# Interface replacements in a nanobody against ferrous iron transport protein A

The target is ferrous iron transport protein A from Anaerospora.

Target sequence: MDDVMPLTLLKRGDKAIVASLEPLTAAHFSKLSAFGILPDVLVCVVQSSPAVILQIDYTKVALDRRIAQGIMVVKLRK

Starting nanobody, with both chains numbered sequentially: EVQLVESGGGLVQAGGSLRLSCVASGITISDRTLAWYRQPPGNERDWVATIAGRSIFYADSVKGRFTVSRDNAKNTLYLQMNSLEPEDTATYYCWDYDYDIWGQGTLVTVSS

In silico complex, binder last:
């Protein structure tokens, strides 16, 4: 029902809810969860290339673009 | 050593069907995260579908028309494309998450 997509399809300024981290390896999942990137968490895209930078509450997290392709999200409408 | 090779593209009439293959070598595809992307002529690469273990995610534009499956015995990922539309015209690519490796692509042309 929801339009789920890889995080890398989002542009600067877009907001989204994390839907699934299943595409990630166990190592990447552990790393991202330690940064607070988990299902149902709100993220805002600060930068989409060359690296993906996300804002989560008051924290910024930098991700390799390949890793971001494994984070499935639902884009929020402004 | 790790290689993905797509095949099965071609010219098809609108409403038709095609099945694309992505044969892997240097890795075993079972339980891996793999994806199909496509690049329409003159446009950026678009996401089509991702398979992660047993979970499959589809772009809204292809839901109900495209199906991803894998054949572990043949080490091959498939994309079954039904009810094809001219806007499905693109070069289709297979991608492996862990190695961040792309195939060369296979061209699909859907004529009206």
């Amino acid at each position: 029902m929801d339009d789920v997509m890889p995080l890398t399809l989002l542009k600067r300024g877009d907001k989204a809810i994390v839907a699934s981290l299943e595409p990630l390896t166990a190592a990447h999942f552990s790393k991202l969860s330690a940064f607070g990137i988990l299902p149902d968490v709100l993220v805002c895209v600060v930068q989409s290339s060359p690296a993906v930078i996300l804002q989560i509450d008051y924290t910024k997290v930098a991700l390799d673009r390949r890793i971001a392709q494994g984070i499935m999200v639902v884009k929020l409408r402004k | 050593e790790v290689q993905l090779v797509e095949s099965g593209g071609g010219l098809v009439q609108a409403g038709g069907s095609l099945r694309l293959s992505c044969v892997a070598s240097g890795i075993t595809i079972s339980d891996r995260t793999l994806a199909w992307y496509r690049q329409p002529p003159g446009n950026e690469r678009d996401w089509v579908a991702t398979i992660a273990g047993r979970s499959i995610f589809y772009a809204d534009s292809v839901k109900g028309r495209f199906t991803v499956s894998r054949d572990n015995a043949k080490n091959t990922l498939y994309l079954q494309m039904n009810s094809l539309e001219p806007e499905d015209t693109a070069t289709y690519y297979c991608w492996d998450y862990d190695y961040d490796i792309w195939g060369q692509g296979t061209l699909v042309t859907v004529s009206s």

All structures and binding effects here are computed predictions that await testing at the bench.

## S55N/F57L

Relative to the starting design, S55N/F57L is predicted to be highly detrimental to binding. In the binder's CDR2, S55 hydrogen-bonds to target E22, and F57 lies against target strand residues S20 and M72. The mutant cannot be placed reliably on the target. Asparagine may not reproduce serine's bond geometry, and leucine offers less surface than the ring.

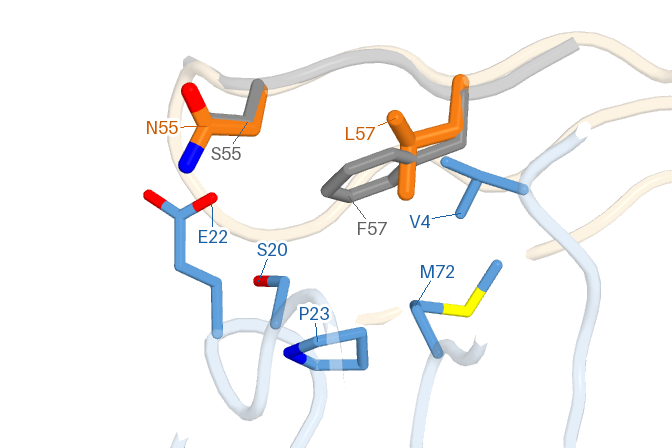
F57L and S55N overlaid on the earlier pose, with old side chains gray, new ones orange and target V4, S20, E22, P23 and M72 blue. Only one of the repeated predictions is pictured each time, with dashes for its possible hydrogen bonds; a bond that most other predictions lack is treated as absent in the text.

## T33V/D100Q

T33V/D100Q strongly disfavors binding in the model. Binder T33, in CDR1, touches target P23 and hydrogen-bonds to its backbone, while D100, in CDR3, rests against target R66. No dependable binding mode remains. Valine lacks the hydroxyl and glutamine lacks the charge that complements arginine, so either loss could matter.

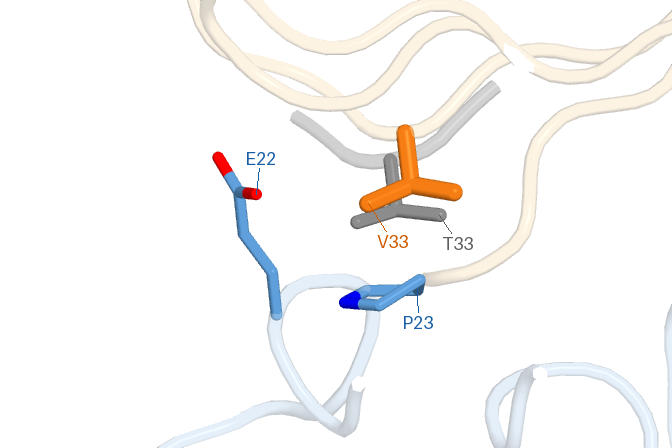
T33V beside target E22 and P23.

## S55F/Y97S

S55F/Y97S is flagged for a large predicted affinity loss. Binder Y97 contacts target L24, T25, H28, R66, I67 and G70, hydrogen-bonding to H28 and, through backbone, to R66. Serine probably leaves much of this space empty, and F55 has no hydroxyl for target E22. The mutant's placement is uncertain.

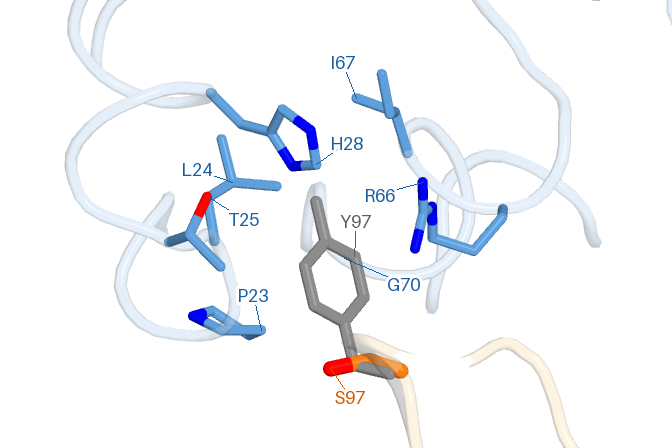
Y97S overlaid on the earlier pose, among target L24, T25, H28, R66, I67 and G70.

## T33S/D98P

Modeled here is T33S/D98P, which appears to impair binding severely. Binder D98 has a backbone hydrogen bond with target R66, which proline could disrupt by constraining the loop. S33 keeps a hydroxyl but offers less bulk against target P23. Without a trustworthy complex, both explanations remain tentative.

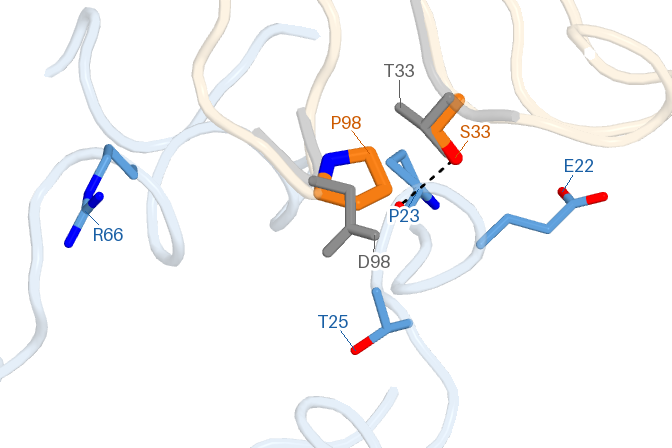
T33S and D98P with target E22, P23, T25 and R66.

## W95Q/Y97N

Compared with the starting design, the binder carrying W95Q/Y97N shows a large loss of predicted affinity. Binder W95 lies against target Q69, and Y97 covers neighboring helical residues. The mutant has no clear docking position, plausibly because smaller, polar amides bury this surface poorly.

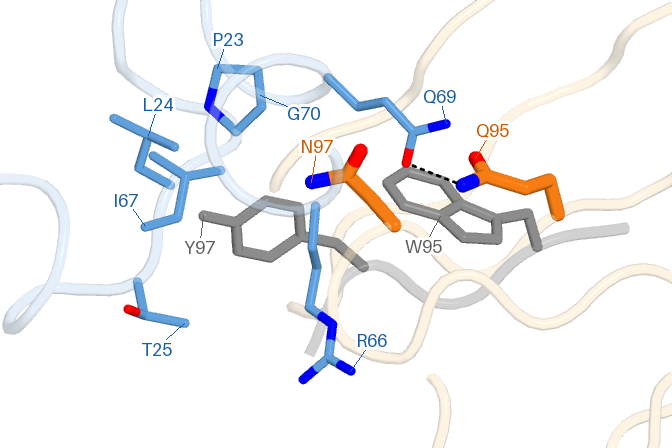
W95Q and Y97N near target L24, R66, I67, Q69 and G70.

## S55H/F57L

S55H/F57L is expected to be very harmful to binding. Serine's bond to target E22 and the ring against target S20 and M72 are again altered together, and no reliable complex emerges. F57L is shared with the first mutant, but so is the removal of S55, so neither can be singled out.

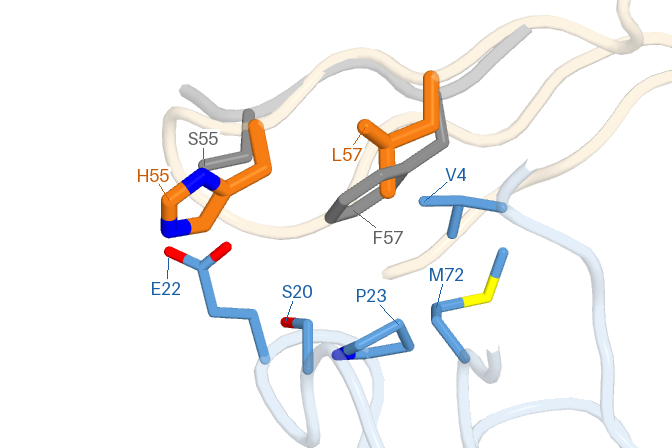
F57L and S55H overlaid on the earlier pose, with target V4, S20, E22, P23 and M72.

## S55E/Y97G

S55E/Y97G weighs heavily against predicted binding. Glutamate puts a negative charge where serine bonded to the acidic target E22, which may cause repulsion. Glycine removes the whole side chain that reached target L24, H28 and I67. The new contacts cannot be assigned with confidence.

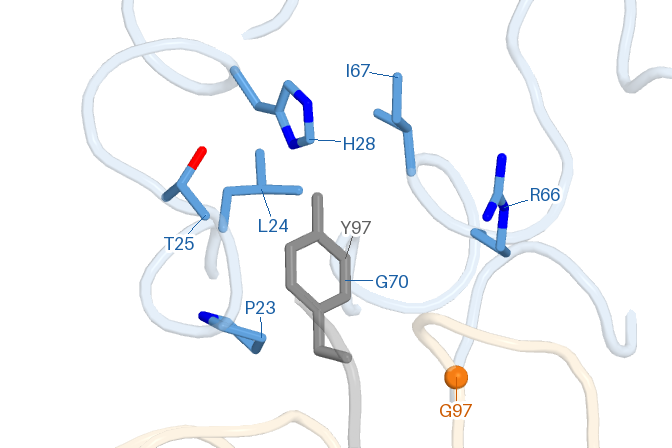
Y97G among target L24, T25, H28, R66, I67 and G70.

## S55L/Y97V

The flag on S55L/Y97V is a steep drop in computed affinity. Leucine's side chain cannot hydrogen-bond to target E22, and valine, though hydrophobic, may be too short to span target L24 and G70 as tyrosine does. The binding mode is unresolved, and the starting sequence remains the best design so far.

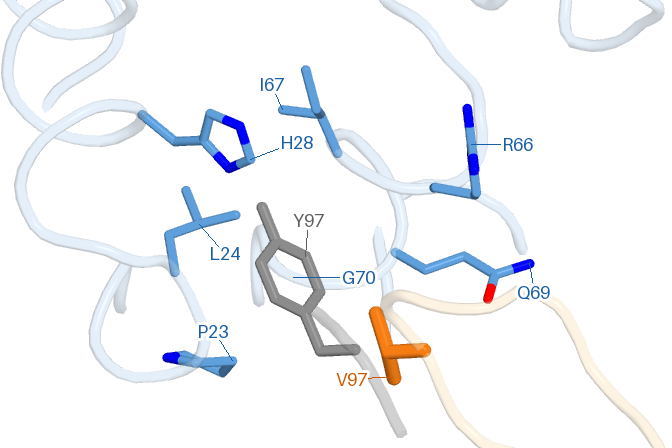
Y97V near target L24, H28, R66, I67, Q69 and G70.

## G53H/Y97M

When G53H/Y97M is modeled, it appears to enhance binding. Binder G53 had no consistent contact, whereas H53, R54 and S55 now all gain backbone hydrogen bonds with target E22. M97 keeps tyrosine's contact with target L24 and G70 and the backbone bond to R66, but gives up the rest, including the bond to H28. Binder Y37 also loses its bond to target Q69.

A better-seated CDR2 may outweigh these losses, with the long, flexible methionine an adequate substitute for the ring, though neither replacement is tested alone. Both are carried forward.

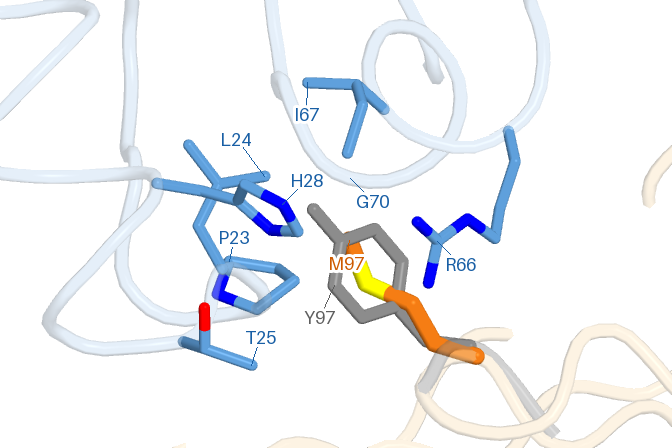
Y97M among target L24, T25, H28, R66, I67 and G70.

## M97Y/D100Y

Against the best design so far, the M97Y/D100Y mutant shows far lower predicted affinity. Binder M97 touched target L24 and G70, and D100 touched R66; the mutant has no convincing placement. Since the starting design accommodates Y97, the cause may be Y100, crowding between the rings or a poor match with the altered CDR2.

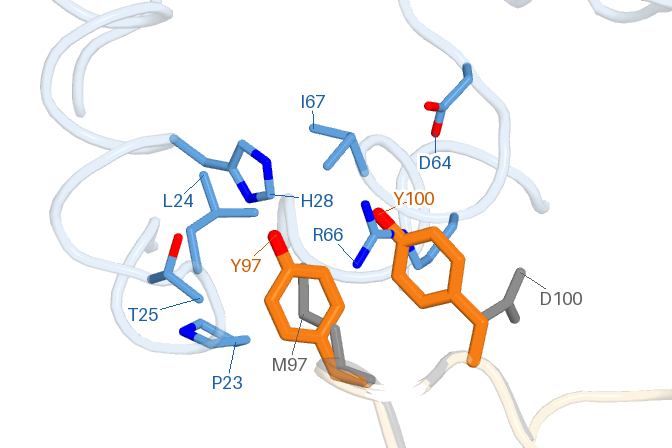
M97Y and D100Y overlaid on the earlier pose, near target L24, T25, H28, D64, R66 and I67.

## T33I/F57M

T33I/F57M is predicted to be strongly detrimental relative to the best design so far. Isoleucine cannot make threonine's bond to the backbone of target P23. Methionine replaces a flat ring that by now covers target V4, S20 and M72. Either could explain why the model finds no well-defined complex.

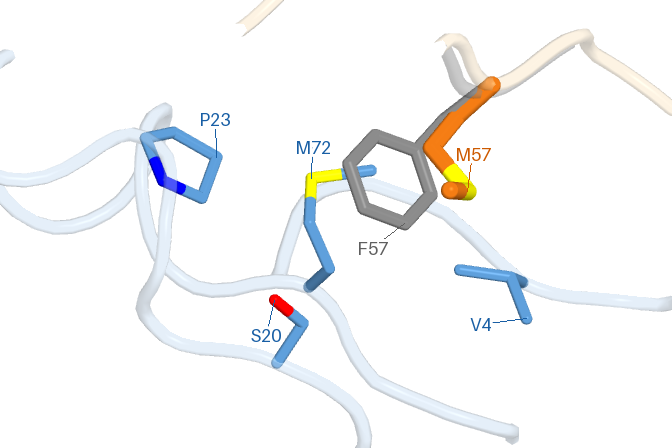
F57M overlaid on the earlier pose, with target V4, S20, P23 and M72.

## S55K/Y58Q

S55K/Y58Q, within CDR2, disfavors modeled binding. K55 rests against target E22 without serine's side-chain or backbone hydrogen bonds. Binder A52 loses contact with E22, R54 loses its backbone bond to it, and F57 leaves target V4. Binder position 58 only grazes V4 before and after. Close hydrogen bonding thus seems to suit E22 better than a long, oppositely charged side chain.

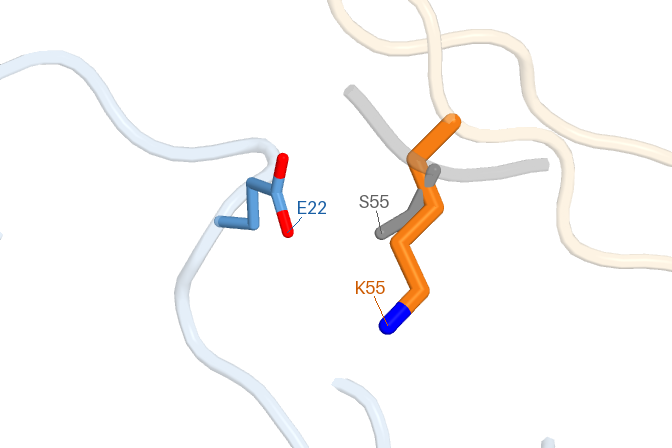
S55K beside target E22.

## S55G/D98Y

S55G/D98Y draws a flag for a major loss of expected affinity. Glycine removes the hydroxyl that bonds to target E22 and may loosen CDR2. Tyrosine adds bulk where binder D98 made its backbone bond with target R66. The resulting arrangement is too uncertain to show which matters more.

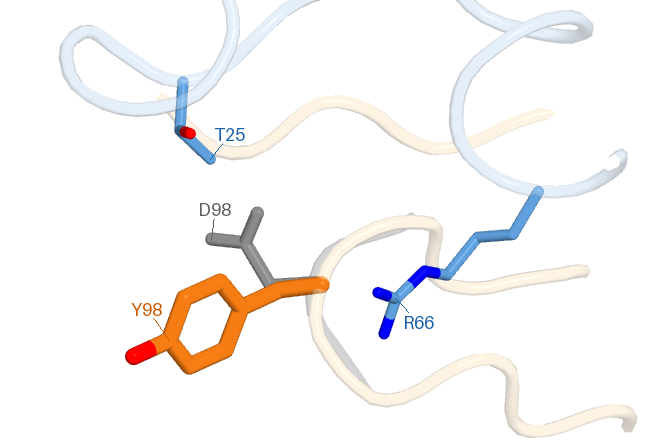
D98Y with target T25 and R66.

## R54S/Y99T

The case modeled is R54S/Y99T, and it appears to improve binding. Binder S54 keeps arginine's backbone bond with target E22 and adds a side-chain bond, consistent with a short hydroxyl fitting well beside the carboxylate. Binder position 99 has no lasting target contact in either form, so contacts cannot explain any contribution it makes. Both replacements are kept.

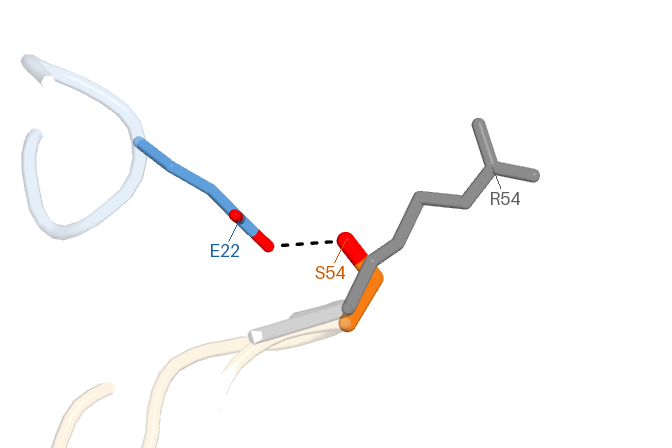
R54S beside target E22.

## D98E/D100F

In comparison to the best design so far, the binder carrying D98E/D100F shows a gain in predicted affinity. Where D100 touched only target R66, F100 lies against H28, R66 and I67. E98 trades the backbone bond with target R66 for contact with T25.

Binder Y37 regains its bond to target Q69, and the backbone bond from H53 to target E22 is re-established. Binder W95 loses a contact with target R66, and M97 loses both its L24 contact and its backbone bond to R66. The new ring may compensate by covering helical surface once occupied by Y97, although its effect is not isolated. Both replacements are carried forward.

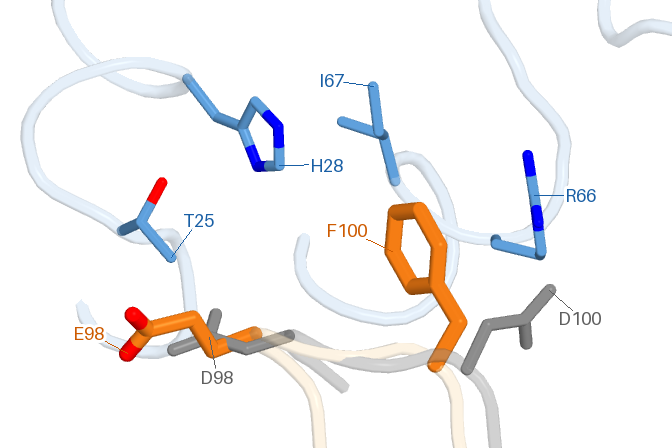
D98E and D100F with target T25, H28, R66 and I67.

## S55H/W95Q

S55H/W95Q is computed to be markedly detrimental to binding. H55 still hydrogen-bonds to target E22 and leans against it, but the backbone bonds from binder positions 53, 54 and 55 disappear, as does the bond from T33 to target P23. Q95 only brushes target Q69, where tryptophan had packed, and binder M97 now contacts that residue. Histidine may be too bulky for the close fit around E22, and glutamine too slight to replace the ring. The mutant is set aside.

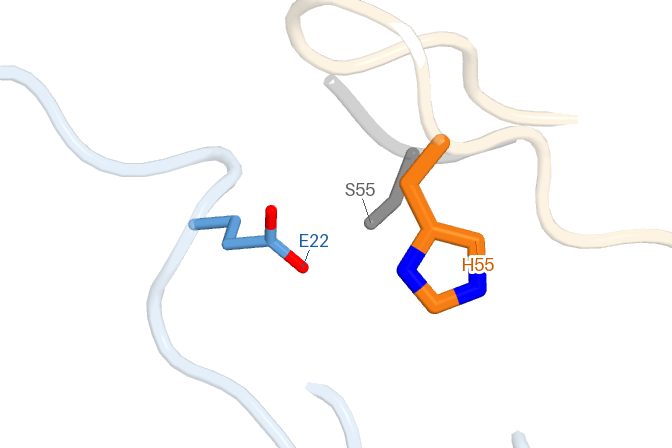
S55H beside target E22.

## G53H/R54S/Y97M/D98E/Y99T/D100F

The best design overall combines these replacements. Its modeled interface is confident, and it is predicted to bind far better than the starting design.

Final sequence: EVQLVESGGGLVQAGGSLRLSCVASGITISDRTLAWYRQPPGNERDWVATIAHSSIFYADSVKGRFTVSRDNAKNTLYLQMNSLEPEDTATYYCWDMETFIWGQGTLVTVSS

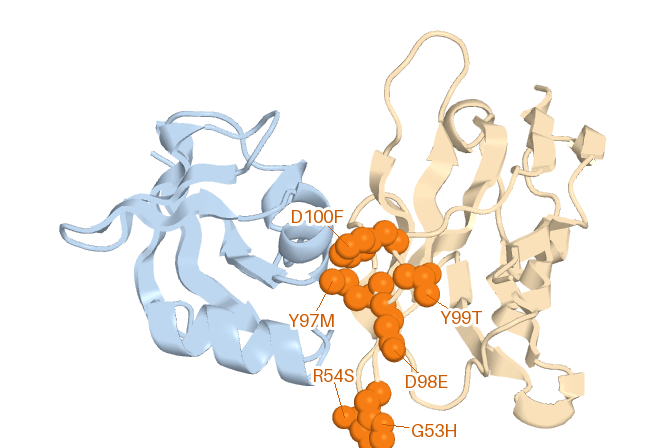
The final complex, with the target pale blue, the binder pale orange and side chains that differ from the start as orange spheres.

## What the target wants

The predictions favor a CDR2 that surrounds target E22 with hydrogen bonds, using the backbone of binder positions 53 to 55 and small hydroxyl side chains at 54 and 55. They also favor keeping binder T33 against target P23 and an aromatic F57 over target V4, S20, P23 and M72. In the binder framework, W47 covers target M5, P6, L9 and M72, and Y37 bonds to target Q69, though neither is varied.

Along the target's helices, the favored CDR3 has large, mostly nonpolar side chains: W95 on target Q69, M97 on I67, and F100 on H28, R66 and I67. Binder E98 reaches the target loop at T25.

Because every mutant pairs two replacements, the cautions apply to combinations. Predicted binding falls in those that replace binder S55, T33, F57 or W95, put a short side chain at 97, place proline or tyrosine at 98, or pair tyrosines at 97 and 100.